# A minibinder for a Crp/Fnr family regulator

The target is a Crp/Fnr family transcriptional regulator from Acidobacteriaceae.

Target sequence: MKNPAQTAFDPEAYLATAGVGRKIVRFMEGHVLFSQGSRCDSIFYLQQGRAKLTVVSAAGKEATITIFTAGDFIGDACIAAVAGPHPATATAVTACIALEVEREEMIRVLHEQSAFSDLFIAALLIRSMRTQADLMRAGGVLVIPGLGFPGS

Starting binder: NKKEEKKEIFEIIIEIIILVYSIENLAAQFYLNDVDPSTVKINVSKPFQKILKAYEKYLKFKKKIQ

Here is the predicted structure of the unmutated complex.
Amino acid sequence: MKNPAQTAFDPEAYLATAGVGRKIVRFMEGHVLFSQGSRCDSIFYLQQGRAKLTVVSAAGKEATITIFTAGDFIGDACIAAVAGPHPATATAVTACIALEVEREEMIRVLHEQSAFSDLFIAALLIRSMRTQADLMRAGGVLVIPGLGFPGS
Amino acid sequence: NKKEEKKEIFEIIIEIIILVYSIENLAAQFYLNDVDPSTVKINVSKPFQKILKAYEKYLKFKKKIQ
Repeated sequence: MKNPAQTAFDPEAYLATAGVGRKIVRFMEGHVLFSQGSRCDSIFYLQQGRAKLTVVSAAGKEATITIFTAGDFIGDACIAAVAGPHPATATAVTACIALEVEREEMIRVLHEQSAFSDLFIAALLIRSMRTQADLMRAGGVLVIPGLGFPGS
Repeated sequence: NKKEEKKEIFEIIIEIIILVYSIENLAAQFYLNDVDPSTVKINVSKPFQKILKAYEKYLKFKKKIQ
């Protein structure tokens, strides 16, 4: 029995449900969440499935730069006022279920709920570590000096 | 006051978002330009160290206001 005044905001419940400024969306394999060069108005939280981030050069060369899995935020650069157009395309690799959060609602919840900020930052840190590891593999010889992996 | 503290925390969150975005942008440029690592020394640890420093700042600020 919990005191109702002590019921804390539950970021996992928030990310599992629709509400004002956020909706659950489903997309099939190959569905484009957002395109390289487009304006960003929403941030996605991936509940199920896999998605990829790809880029296409002026010469038509395509590369996959990261894979998203459940628990990842996609398109979070939208939150920063200095972010430009999307630098890459996000596409569903499998059937996906995601929460689409409008930029203004995302800003509101980050301001108002520290438990949400904790979850969001942890997700960004994990993703940035995967991006660095993928850069090492894709380059084949890239070295990350000063990273300090014990027992490497 | 609480409003000023929430603003400061949010600014740190924005810093982390921008830093993560910059690493993704860097990754995109490597793939698009066929960068040969044997001909260019690329220090990817510096951007990640900036993320870790921003995260430490976040944790310190959060602890301070609890």

Every structure and binding effect described here is computed rather than measured.

## Contacts along both binder helices

The first candidate puts glutamate in place of the binder's Lys7, which has no steady contact, and lysine in place of Tyr31, which rests on target Ala63 and Ile65. This variant is a stronger predicted binder than the start and becomes the working design. Glu7 hydrogen-bonds to target His111, and Lys31 to the backbone of target Thr64. Either bond may contribute.

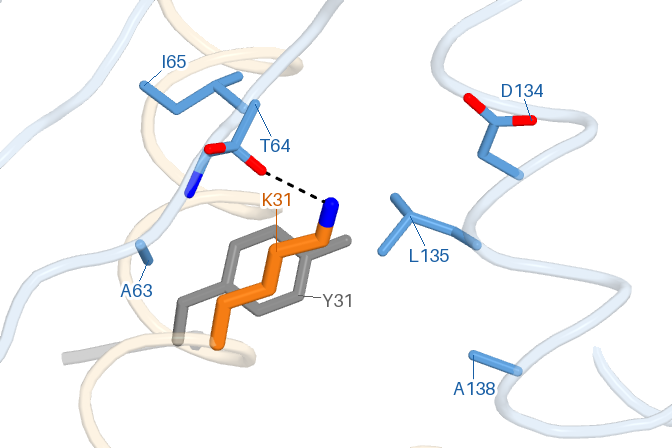
Lysine in place of Tyr31 near target Ala63, Thr64 and Ile65, with the old side chain gray, the new one orange and target residues blue. The close-ups each come from a single predicted structure, whose polar contacts are dashed; the description keeps to bonds found in a majority of the models.

Next come methionine in place of Glu7, tyrosine in place of Ile17 and leucine in place of Phe48. The old residues meet target His111, Ile79/Phe120 and Ser128/Met129/Gln132, respectively. Together the swaps are a large loss for predicted binding and are dropped. The His111 bond disappears, Tyr17 turns toward target Asp76 and Ala77, and Leu48 leaves Ser128 and Met129. Disrupted hydrophobic packing may share the blame.

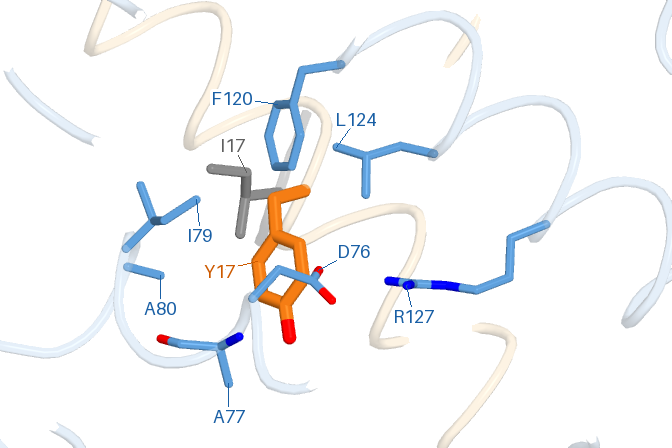
Tyrosine in place of Ile17 among target Asp76, Ala77, Ile79 and Phe120.

Valine in place of Ile17 comes with valine in place of Leu32, which covers target Val55, Ser57, Glu62 and Ala63, and serine in place of Ile51, which grazes target Leu125 and Ser128. These changes do not appreciably alter predicted affinity, so the working design stays. Val17 still reaches target Ile79 and Phe120, plausibly enough for that site, while Val32 retains only Ser57.

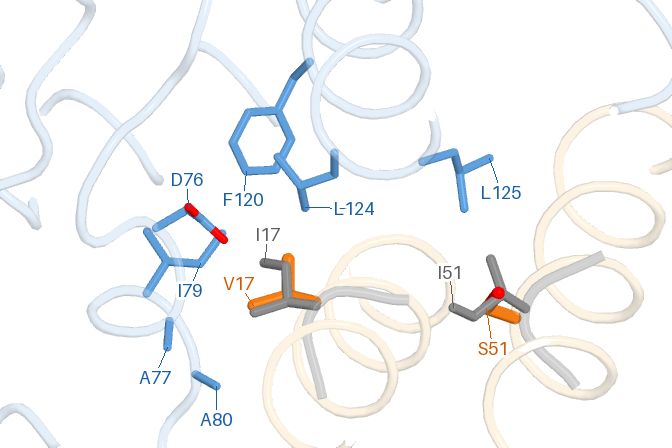
Valine in place of Ile17 and serine in place of Ile51, with target Ile79, Phe120 and Leu125.

This candidate has tyrosine in place of Lys31, glycine in place of Ser45 and tyrosine in place of Phe48. The old residues meet target Ala63/Thr64, Ile144 and Ser128/Met129/Gln132, respectively. Predicted binding moves downward, and the swaps are discarded. Tyr48 keeps its partners, but the Thr64 bond and Ile144 contact vanish. Glycine may also loosen the helix.

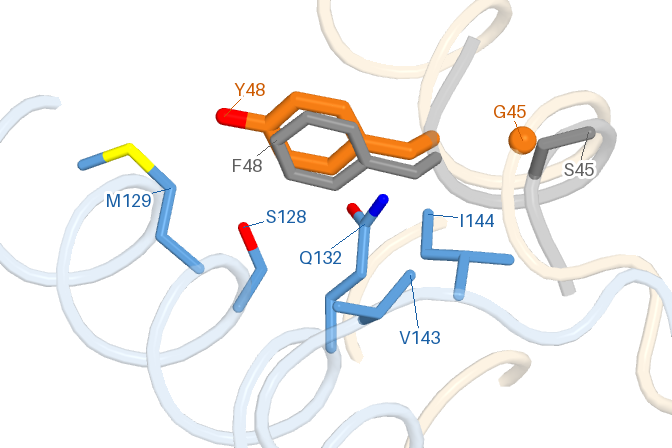
Tyrosine in place of Phe48 and glycine in place of Ser45, near target Met129, Gln132 and Ile144.

Methionine in place of Leu32 joins threonine in place of Pro37, which skims target Leu135 and Ala138, and histidine in place of Tyr58, which touches target Ser117 and Ile121 and hydrogen-bonds to Asp118. Relative to the working design, this set strongly disfavors the modelled complex and is dropped. The binder shifts, Met32 covers less, and Thr37 bonds to the target backbone. His58 holds no steady contact, suggesting a lost anchor.

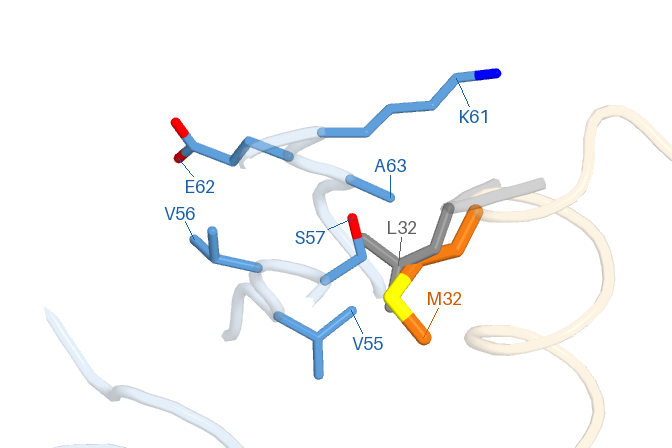
Methionine in place of Leu32 beside target Val55, Ser57 and Ala63.

## The middle and edges of the interface

Threonine in place of Val20, which touches target Ser128, accompanies glutamine in place of Tyr21, which lies against target Pro87. The pair is neutral for predicted affinity and is not kept. Thr20 hydrogen-bonds to Ser128, perhaps offsetting Gln21's fainter contact with Pro87.

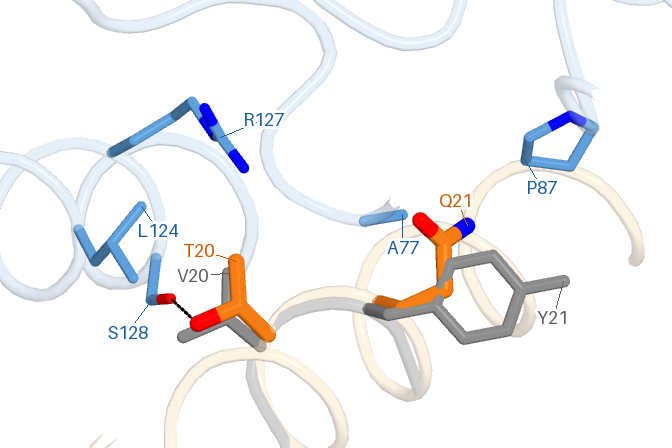
Threonine in place of Val20 and glutamine in place of Tyr21, near target Ser128 and Pro87.

The next candidate has glutamate in place of Ser38, which lacks a steady partner, and alanine in place of Val44, which brushes target Gln132, Leu135 and Met136. Its predicted binding is about the same as that of the working design, which stays. Glu38 remains free and Ala44 settles against Leu135, so little seems to depend on either original side chain.

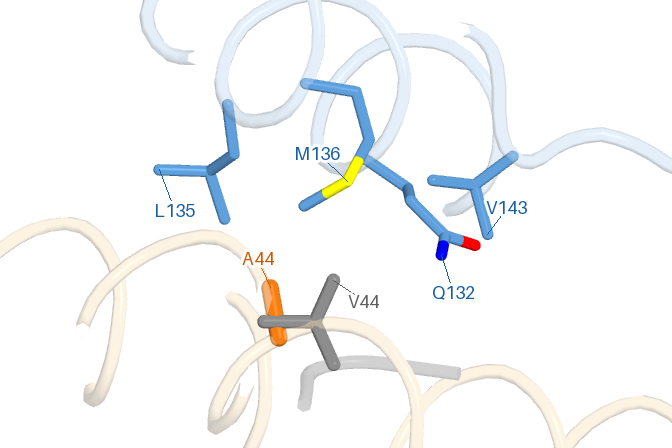
Alanine in place of Val44 near target Gln132, Leu135 and Met136.

Glycine in place of Asp34 comes with alanine in place of Ile42 and lysine in place of Tyr55. Asp34 forms a salt bridge with target Lys61, Ile42 grazes target Val143, and Tyr55 covers target Ile121 and Leu125. The set is binding-neutral in the prediction and is left behind. Gly34 and Ala42 have no steady contacts, so the bridge appears dispensable. Lys55 still touches Leu125, probably through its hydrocarbon stem.

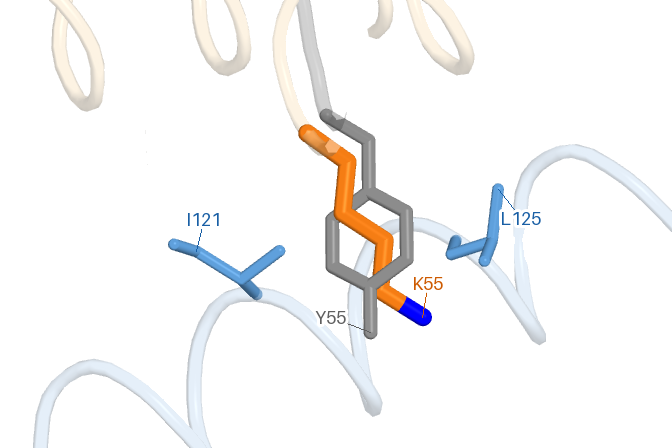
Lysine in place of Tyr55 beside target Ile121 and Leu125.

Aspartate in place of Glu24, which touches target Ile65 and pairs with Arg127, joins leucine in place of both the unengaged Asp36 and the marginal Ile42. These changes leave expected affinity about level and are not adopted. Asp24 preserves both interactions, suggesting that either acid fits, while the leucines make little or no contact.

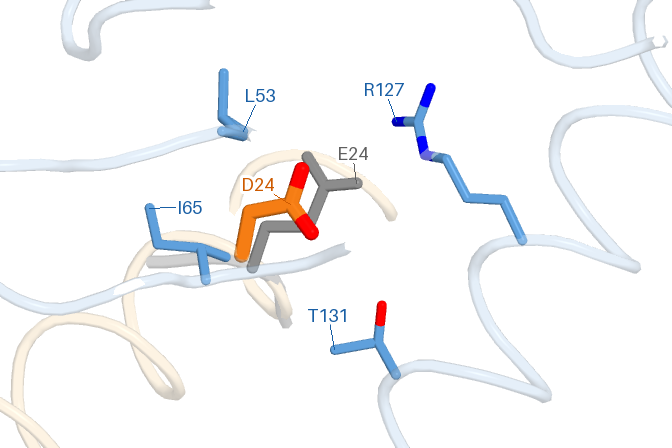
Aspartate in place of Glu24 near target Ile65 and Arg127.

Serine in place of Ala27, which touches target Leu135, is paired with tyrosine in place of Phe48, which lies across target Ser128, Met129 and Gln132. Predicted binding moves in neither direction, and the working design stands. Both residues keep their partners. Tyr48's earlier setback therefore more likely came from Tyr31 or Gly45.

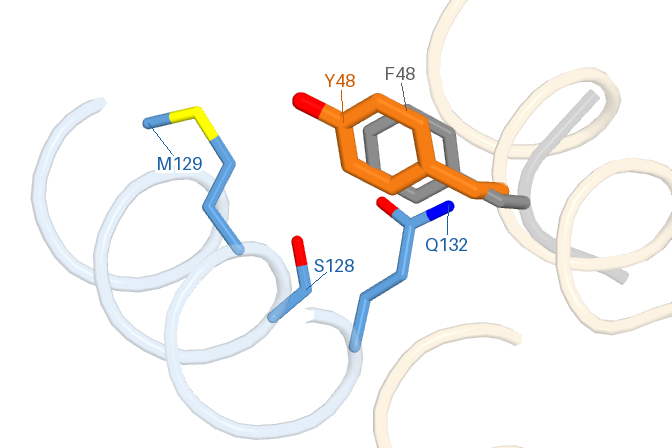
Tyrosine in place of Phe48 against target Ser128, Met129 and Gln132.

## The target's strands and neighboring helices

Methionine in place of Ile16, which touches target Ile121, accompanies phenylalanine in place of Leu32, which covers the target strands around Val55 and Ala63. Relative to the working design, the pair seems to disfavor the modelled complex and is dropped. Met16 adds target Leu124, and Phe32 reaches target Val56 and Lys61. These additions do not explain the decline, though binder Val20 and Phe30 lose contacts.

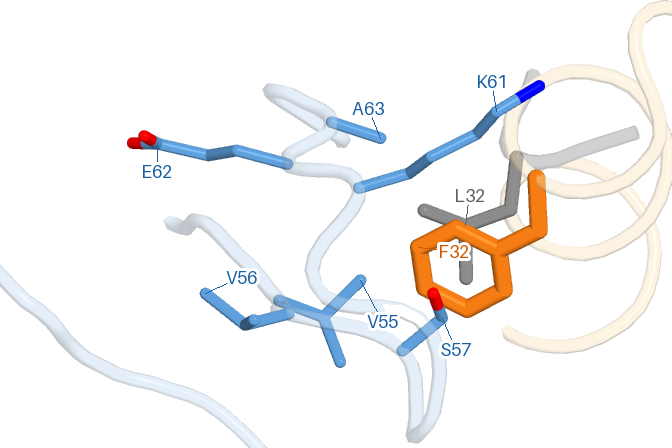
Phenylalanine in place of Leu32 near target Val55, Ser57, Lys61 and Ala63.

This candidate puts valine in place of Ala27, next to target Leu135, alanine in place of Val40 and glutamine in place of Lys41. Neither Val40 nor Lys41 has a steady contact. The swaps enhance predicted affinity and give the new working design. Val27 spans target Ile65 and Thr131, Ala40 meets Leu135, and Gln41 meets Met136. A closer fit here is plausible, though no swap is tested alone.

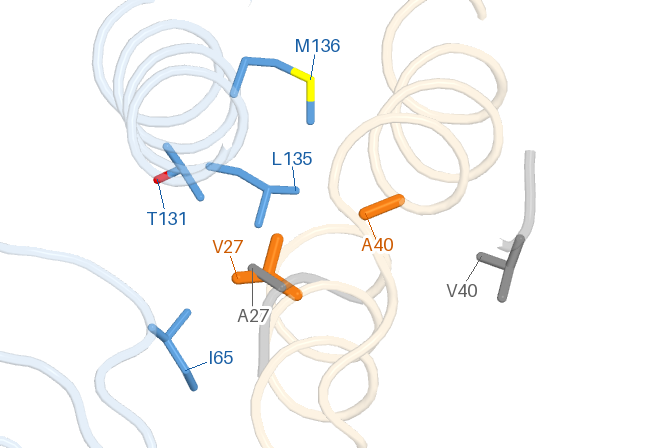
Valine in place of Ala27 and alanine in place of Val40, with target Ile65, Thr131 and Leu135.

Valine in place of Ile17, against target Ile79 and Phe120, now comes with leucine in place of Pro37, against target Gly139. This variant is no different in predicted binding and is not kept. Val17 retains Phe120, Leu37 meets target Ala138, and binder Ile18 regains target Ala80, perhaps compensating for the smaller valine.

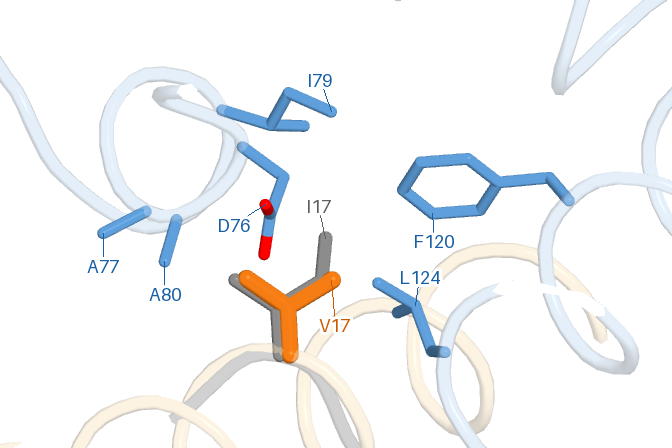
Valine in place of Ile17 near target Ile79 and Phe120.

Phenylalanine in place of Lys6, which forms a salt bridge with target Glu112, joins tyrosine in place of Leu32, which covers the target strands. The pair is a loss for predicted binding and is discarded. Phe6 trades the bridge for contact with target His111, while Tyr32 hydrogen-bonds to the target Val55 backbone but leaves Glu62. The lost bridge may matter, or an aromatic ring may fit poorly at position 32.

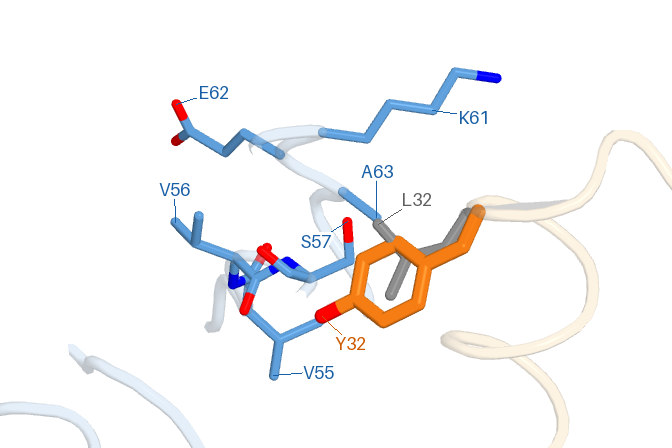
Tyrosine in place of Leu32 near target Val55, Lys61 and Glu62.

Next is valine in place of each of Ile14, Ile17 and Leu32, which touch target Ile79/Ala80, Ile79/Phe120 and the strands, respectively. The changes barely alter predicted affinity, and the working design stays. Val14 and Val17 both leave Ile79, and Val32 keeps only target Ser57. The contacts do not explain why this trimming is tolerated.

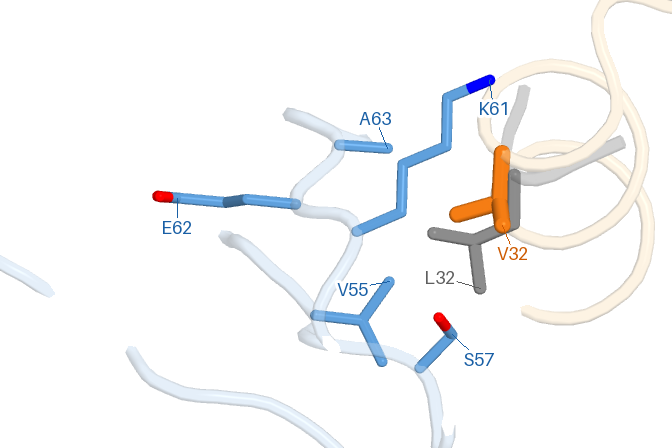
Valine in place of Leu32 near target Val55, Ser57 and Ala63.

## Around target Asp118 and Ser128

Aspartate in place of Ile23, which grazes target Ser128, comes with isoleucine in place of Val44, against target Gln132, and tryptophan in place of Tyr58, bonded to target Asp118. Predicted binding moves sharply downward, and the set is dropped. The binder cannot be placed reliably, so its contacts are unknown. Burying a charge at position 23 or losing the tyrosine hydroxyl could be responsible.

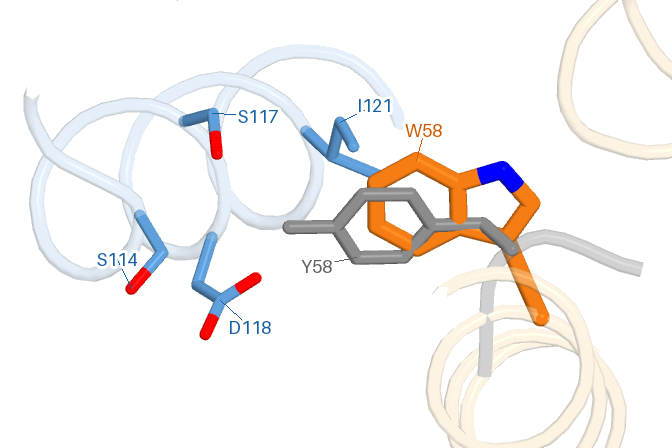
Tryptophan in place of Tyr58 near target Ser117, Asp118 and Ile121.

Valine in place of both Ile17 and Ile23 joins tyrosine in place of Phe30. Ile17 meets target Ile79 and Phe120, Ile23 skims target Ser128, and Phe30 has no steady partner. The modelled complex seems unaffected, and the working design stands. Val17 keeps Phe120, Val23 still skims Ser128, and Tyr30 stays free, consistent with such conservative swaps.

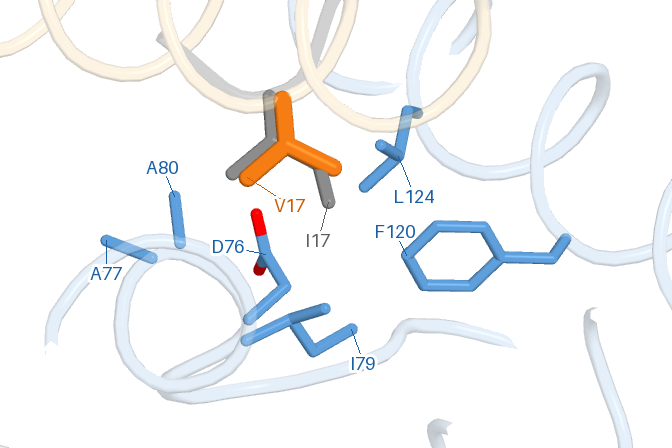
Valine in place of Ile17 near target Ala80, Phe120 and Leu124.

## What the target wants

The best design overall carries Glu7, Val27, Lys31, Ala40 and Gln41. It is predicted to bind better than the start, with a confidently modelled interface.

Final binder: NKKEEKEEIFEIIIEIIILVYSIENLVAQFKLNDVDPSTAQINVSKPFQKILKAYEKYLKFKKKIQ

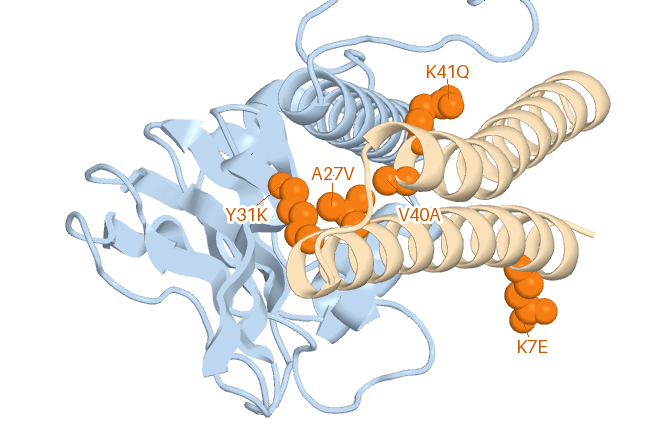
The final complex, with the target pale blue, the binder pale orange and side chains that differ from the start as orange spheres.

The predictions favor a hydrophobic face at binder positions 10, 13, 14 and 17, set against target Ile79, Leu110 and Phe120. Isoleucine or valine serves at 14 and 17. Target Arg127 accepts either acid at binder position 24, and the target backbone at Thr64 suits Lys31. Val27, Ala40 and Gln41 are favored as a group around target Ile65, Thr131, Leu135 and Met136.

On the binder's second helix, the predictions favor phenylalanine or tyrosine at 48, over target Met129, and tyrosine at 58, bonded to target Asp118. Position 32 does best with leucine or valine. Aromatic rings at 17 or 32, aspartate at 23 and replacements for Tyr58 appear only in weaker predicted binders. They are sensible to avoid, although each came with other swaps.